Client: The target is a glutaredoxin family protein, or possibly one domain of it: MVNAMASLTLYGRAWCHLCDDMRTALAPLLAEYGAQLEVIDIDADPSLEARYNDWVPVLVHEGVELCHYHLDEARVRAALAGHHATPPR

The starting nanobody is: QVQLQESGGGLVQAGGSLRLSCAASAAGFRIYLMGWYRQAPGKERAAAAAADSDGNIRAADSVKGRFTISRDNAKNTVYLQMNSLKPEDTAVYYCAAIVDYRILALYWGQGTQVTVSS

In silico complex, binder last:
Amino acid sequence: MVNAMASLTLYGRAWCHLCDDMRTALAPLLAEYGAQLEVIDIDADPSLEARYNDWVPVLVHEGVELCHYHLDEARVRAALAGHHATPPR
Amino acid sequence: QVQLQESGGGLVQAGGSLRLSCAASAAGFRIYLMGWYRQAPGKERAAAAAADSDGNIRAADSVKGRFTISRDNAKNTVYLQMNSLKPEDTAVYYCAAIVDYRILALYWGQGTQVTVSS
Repeated sequence: MVNAMASLTLYGRAWCHLCDDMRTALAPLLAEYGAQLEVIDIDADPSLEARYNDWVPVLVHEGVELCHYHLDEARVRAALAGHHATPPR
Repeated sequence: QVQLQESGGGLVQAGGSLRLSCAASAAGFRIYLMGWYRQAPGKERAAAAAADSDGNIRAADSVKGRFTISRDNAKNTVYLQMNSLKPEDTAVYYCAAIVDYRILALYWGQGTQVTVSS
């Protein structure tokens, strides 16, 4: 059953052009697949900052990095395959 | 709370035009994408056209050249100008938006009926 809403995680920071660009590029894909994006500010957690500082923005799905710096649309579409947007009744 | 309010639907003769509007009430939250989906009787909902906050436009092949989407970021409003309408364009048209409200997710309007008579 592939009805569950897919969720992606973006590790980023405030005042980050690449992070904003990735969110903007993701929006059509989120709409197409009915997915949601959790945005995590790495500066709020020293362990996340240590892990991701040189790589933001990092896009992750189910613990696996799909891309960093720039959106890889093919990787995202592959990860979201089988999901679709469902309008309210 | 995020609310989308559509207007402009109705009955029109084939070859005619309609303009749909959708205003988003999302005080203080960024809207990354606004657009239109449509669902014809007996068919799955399909994307028609969308505009992001940078002005980039996407449109389905079935409506390219006939439908024009525009967005007024200051008013959080998107418009769909529909020209050369065909009976196949008959559908409920839903405004939809990707809004950053707790999470970045898709929000929907209630839909507006467009009926194109032959």

Consultant: All the structures here are computed, so every effect on binding is a prediction rather than a measurement.

Client: Numbering straight along each chain, the first trial pairs the nanobody mutations Y32→S in CDR1 and R58→K in CDR2. What do the original residues touch?

Consultant: The starting design has no reliably predicted position on the target, so neither has known partners. The double mutant scores below it and is equally hard to place, and we cannot tell which mutation is responsible. The starting design remains the parent, the running best on which each trial builds.

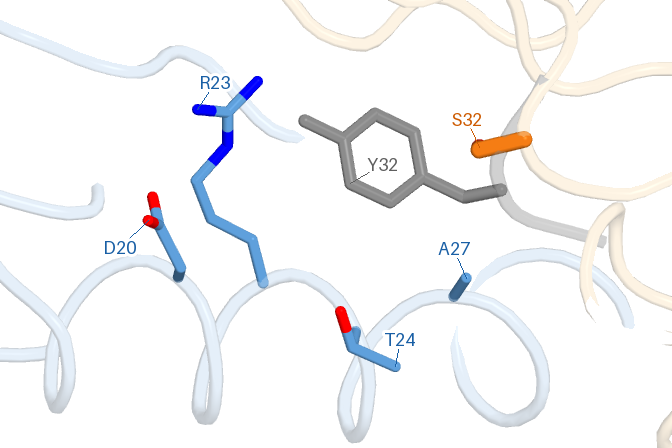
Y32→S near target D20, R23, T24 and A27, with the old side chain gray, the new one orange and target residues blue. Dashes in these pictures mark polar contacts in a single prediction; some don't hold up in repeat predictions, and the text doesn't count them.

Client: What about A105→R in CDR3?

Consultant: A105 also has no contacts I can trust. Replacing its methyl group with a long, positive side chain ranks lower. The nanobody's placement stays uncertain, so there is no structural explanation to offer.

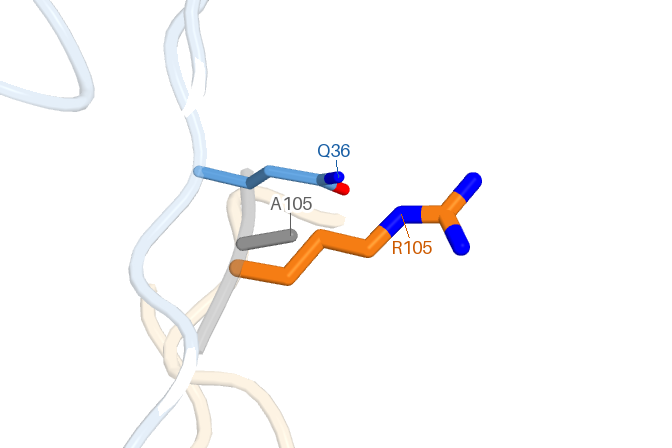
A105→R with target Q36.

Client: And reversing a charge in that loop, with R102→E?

Consultant: R102 has no established partner in this parent. The glutamate version scores below the parent, again without a dependable binding mode, and is set aside.

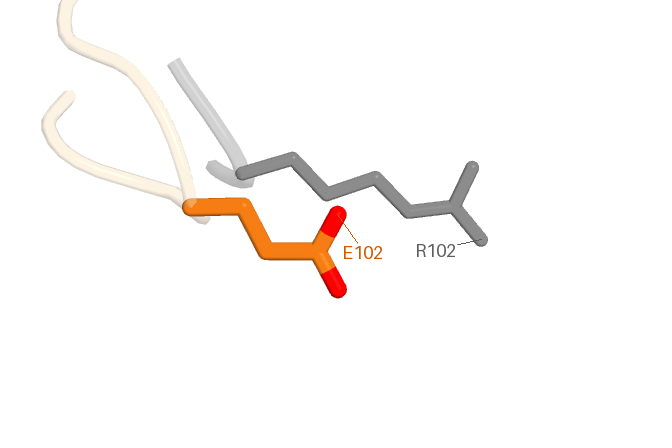
R102→E, with no target residue close enough to draw.

Client: L106→F keeps a CDR3 side chain hydrophobic but makes it aromatic. How does that fare?

Consultant: What L106 touches is unknown at this point. Phenylalanine ranks lower, and the complex is too uncertain to say whether the ring's size is the trouble.

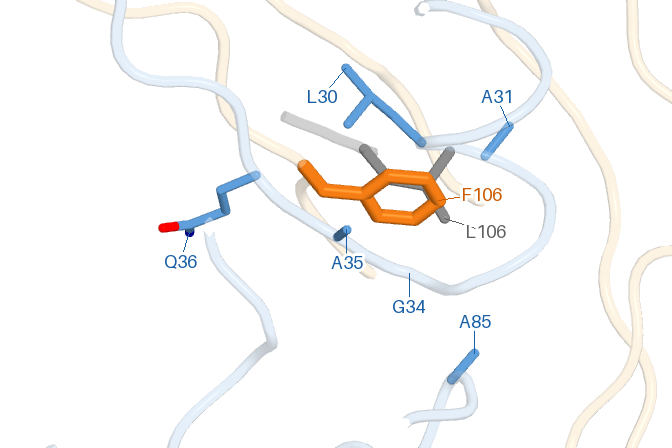
L106→F among target L30, A31, G34, A35, Q36 and A85.

Client: Back in CDR1, what does Y32→D do?

Consultant: It trades an aromatic ring with no assigned contacts for a short acid. The result scores below the parent, and no trustworthy interface emerges.

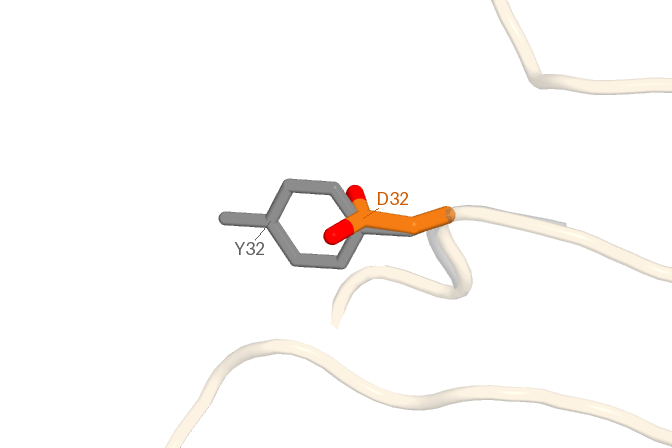
Y32→D, with the old binder laid onto the new pose and no target residue close enough to draw.

Client: How about R30→Y, nearby in the same loop?

Consultant: The parent gives no reliable view of R30's neighbors either. With tyrosine there, the design ranks lower and still cannot be placed. We keep the arginine without knowing why it is preferred.

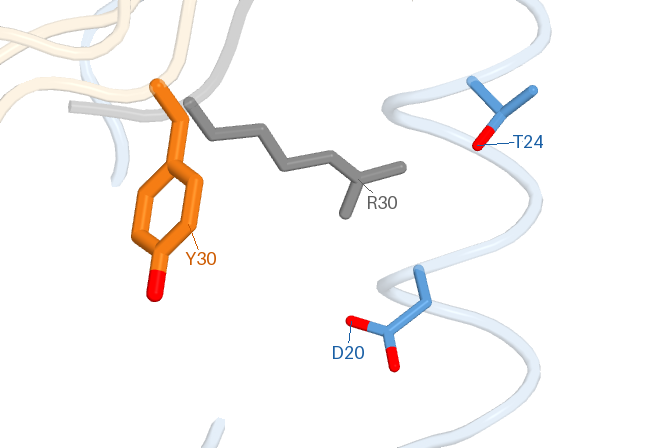
R30→Y with target D20 and T24.

Client: What if the nanobody's Y32 is trimmed to a methyl group, Y32→A?

Consultant: Its surroundings are still undefined, and alanine scores below the parent too, with no clearer complex. Simply removing the ring does not appear to help.

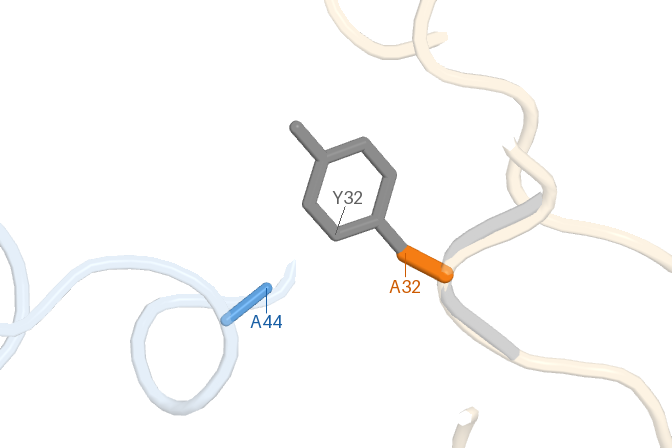
Y32→A near target A44, with the old binder laid onto the new pose.

Client: Next come Y32→L in CDR1 and D100→N in CDR3, together.

Consultant: Neither original residue has a dependable contact. This pair ranks far higher and becomes the parent, with a binding mode now predicted confidently. L32 rests against R23 and A27 on a target helix, while N100 hydrogen-bonds to R23.

Leucine plausibly offers a compact nonpolar surface that suits the small A27, and asparagine keeps aspartate's size while adding a hydrogen-bond donor and dropping the charge. Neither mutation is tested alone, so the credit belongs to the pair.

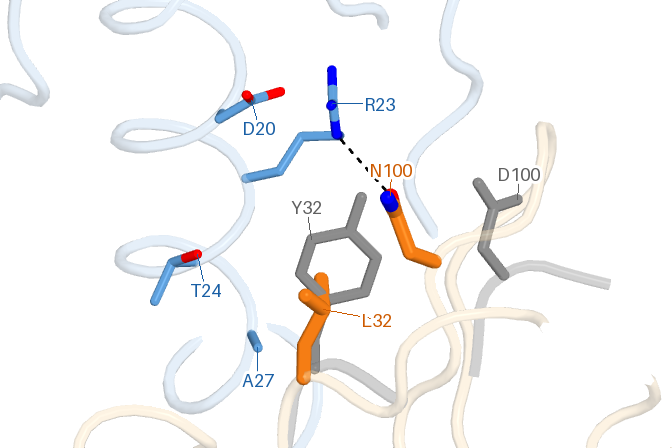
The Y32→L and D100→N pair with target D20, R23, T24 and A27.

Client: What happens to R102→E on this new parent?

Consultant: Here the nanobody's R102 forms a salt bridge with target E38, and its backbone hydrogen-bonds to the backbone of V39, both on a target strand. The mutant scores far below the parent and loses its well-defined placement. Glutamate probably replaces attraction to E38 with repulsion, which could also unsettle the backbone pairing next door. R102 stays.

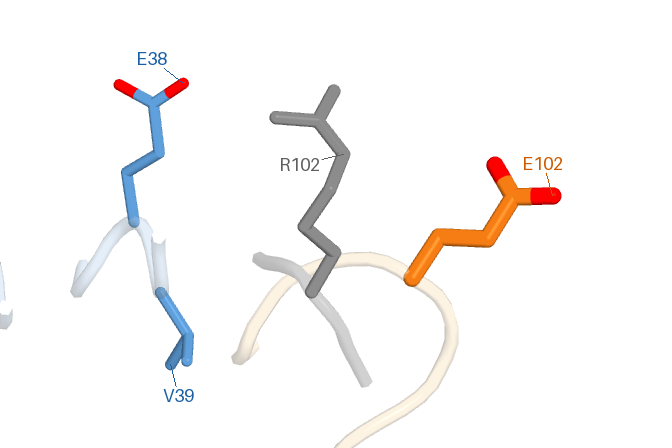
R102→E beside target E38 and V39, with the variant laid onto the earlier design's pose.

Client: And two CDR3 mutations at once, I98→M and L106→Y?

Consultant: I98 lies against target A27 and L106 against target A31, about one helical turn apart. The combination ranks far lower, and the complex becomes uncertain again. Those alanines present a shallow nonpolar surface that may fit the branched originals better than a flexible methionine or a bulky tyrosine. Either mutation, or both, could be the cause.

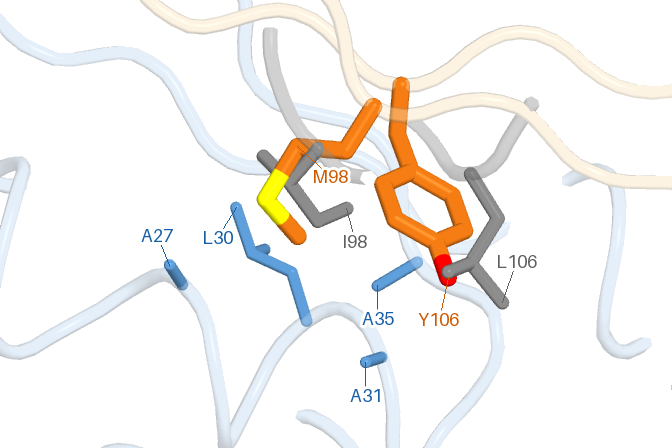
The I98→M and L106→Y pair with target A27, L30, A31 and A35.

Client: A105→R comes up again, now with L32 and N100 in place. What is the alanine doing?

Consultant: It touches Q36 on the target strand. This time arginine scores above the parent and is carried forward. R105 keeps the contact with Q36, and the nanobody's I98 gains contacts with target L30 and A31.

No salt bridge appears, so the benefit may come from the long side chain lying along Q36 and the loop settling closer to the helix. The same mutation ranked lower on the starting design, which suggests its value depends on the rest of the interface.

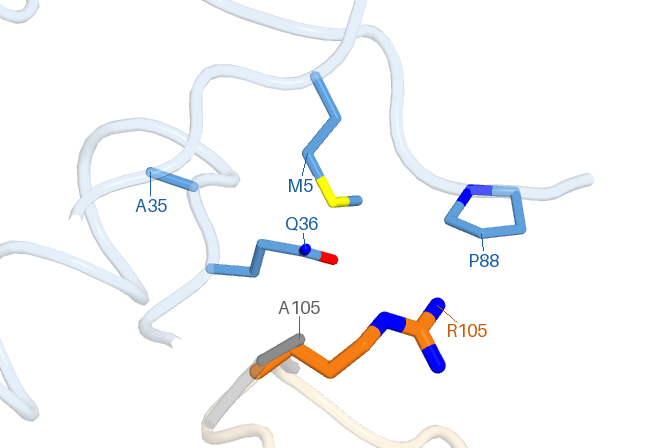
A105→R with target M5, A35, Q36 and P88.

Client: Does L106→F behave differently in this background?

Consultant: L106 still sits against target A31. Phenylalanine ranks far lower, leaving no reliable placement. It has now fallen short on two parents, and tyrosine here was part of a lower-ranking pair. My inference is that an aromatic ring fits this spot on the helix poorly, so leucine stays.

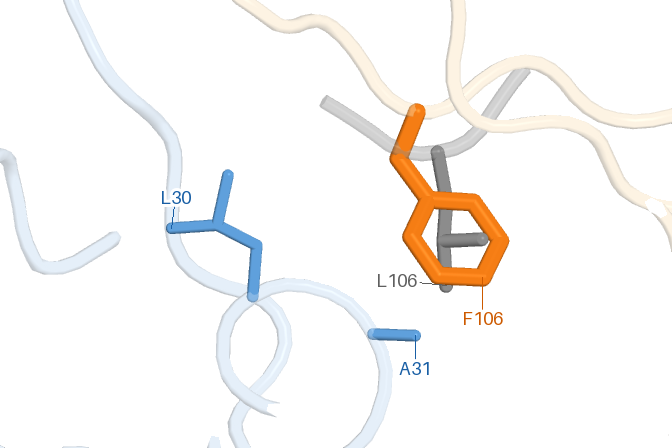
L106→F near target L30 and A31, with the variant laid onto the earlier design's pose.

Client: What about L104→R, also in CDR3?

Consultant: L104 touches both parts of the target site: R23 and L30 on the helix, and L37 on the strand. It also makes a backbone-to-backbone hydrogen bond with L37. Arginine scores far below the parent, and confidence in the complex is lost. It would put a positive charge between two leucines and close to the positive R23, which is likely costly.

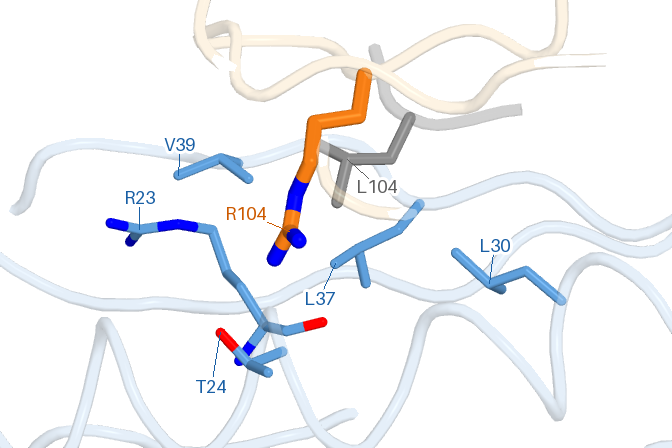
L104→R among target R23, T24, L30, L37 and V39, with the variant laid onto the earlier design's pose.

Client: L104→W puts a large, uncharged ring system there. How does it compare?

Consultant: Against the leucine nestled among target R23, L30 and L37, tryptophan ranks far lower, with no dependable binding mode. Being hydrophobic is apparently not enough, and the rigid rings may be too broad for the space between helix and strand.

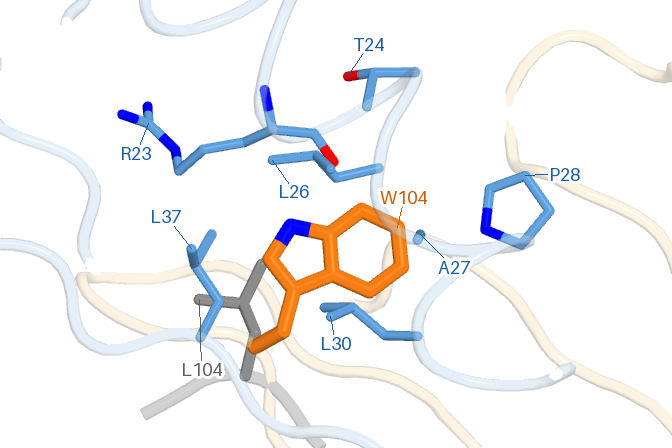
L104→W among target R23, T24, L26, A27, P28, L30 and L37, with the variant laid onto the earlier design's pose.

Client: And L104→I, which has the same atoms arranged differently?

Consultant: The leucine it replaces has those same contacts and the backbone bond to target L37. Even this conservative mutation scores far below the parent and cannot be placed with confidence. Isoleucine branches right beside the backbone, so it may crowd the entrance to the site or reach into it less well. Shape seems to matter along with size.

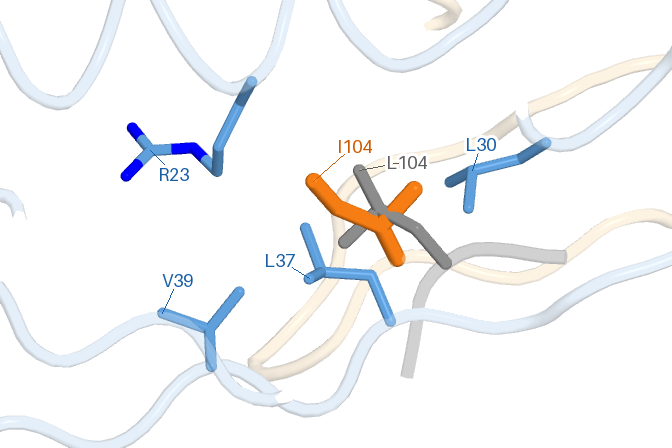
L104→I among target R23, L30, L37 and V39, with the variant laid onto the earlier design's pose.

Client: What does L104→M do?

Consultant: It swaps the leucine touching target R23, L30 and L37 for an unbranched, flexible side chain. The design ranks far higher and becomes the parent. M104 keeps all those contacts and the backbone bond to L37. Elsewhere, the nanobody's N100 and Y101 gain backbone hydrogen bonds to target R23, while its I103 loses contact with Q36.

Since position 104 keeps the same partners, the gain may come from a subtler fit that lets the loop settle around R23. Methionine is nonpolar, slender and unbranched near the backbone, so it avoids the likely problems of arginine, tryptophan and isoleucine.

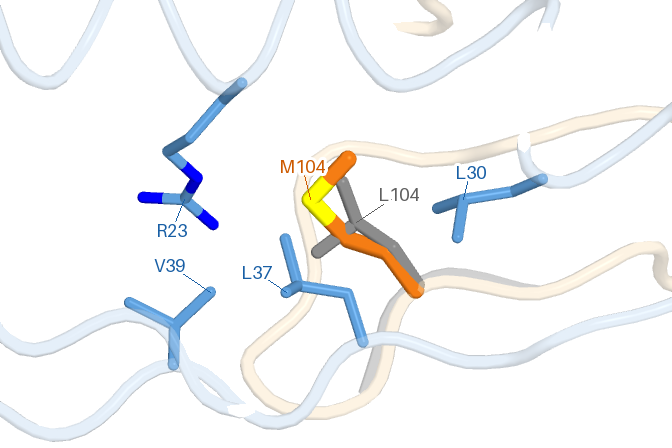
L104→M among target R23, L30, L37 and V39.

Client: Which design is best overall?

Consultant: That one, carrying Y32→L, D100→N, L104→M and A105→R. It scores far above the starting design and has a confidently predicted interface. Its sequence is: QVQLQESGGGLVQAGGSLRLSCAASAAGFRILLMGWYRQAPGKERAAAAAADSDGNIRAADSVKGRFTISRDNAKNTVYLQMNSLKPEDTAVYYCAAIVNYRIMRLYWGQGTQVTVSS

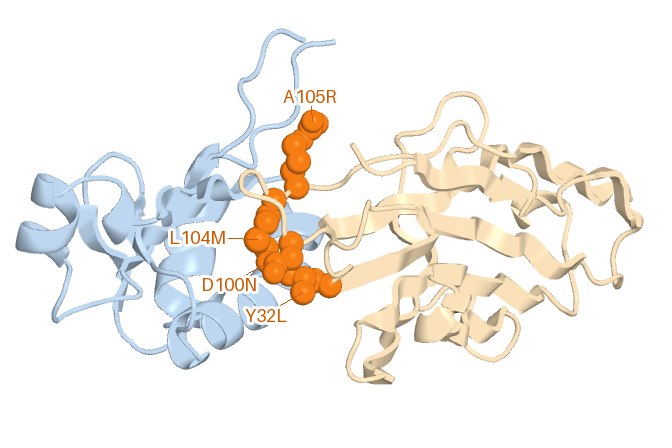
The whole final complex, with the target pale blue, the binder pale orange and the side chains that differ from the start as orange spheres.

Client: So what does this target want from a binder?

Consultant: The predictions favor a CDR3 that spans the target's helix and neighboring strand, pairing its backbone with L37 and V39 through binder positions 104 and 102. Position 104 needs a slim nonpolar side chain among target R23, L30 and L37, with methionine the best of those tried. Position 102 favors arginine opposite target E38.

On the helix, the models favor aliphatic side chains against the target's A27, L30 and A31, supplied by the binder's L32, L33, I98 and L106. Hydrogen bonds complete that side, from binder N100 and Y101 to target R23 and from binder R30 to target T24. L32 and N100 are supported only as a pair. Along the strand, binder I103 touches E38, and R105 lies against Q36 and the target's M5, though arginine helps there only once the interface is established.

The predictions argue against an acid at binder position 102, aromatic rings at 104 or 106, and a positive charge or branching next to the backbone at 104.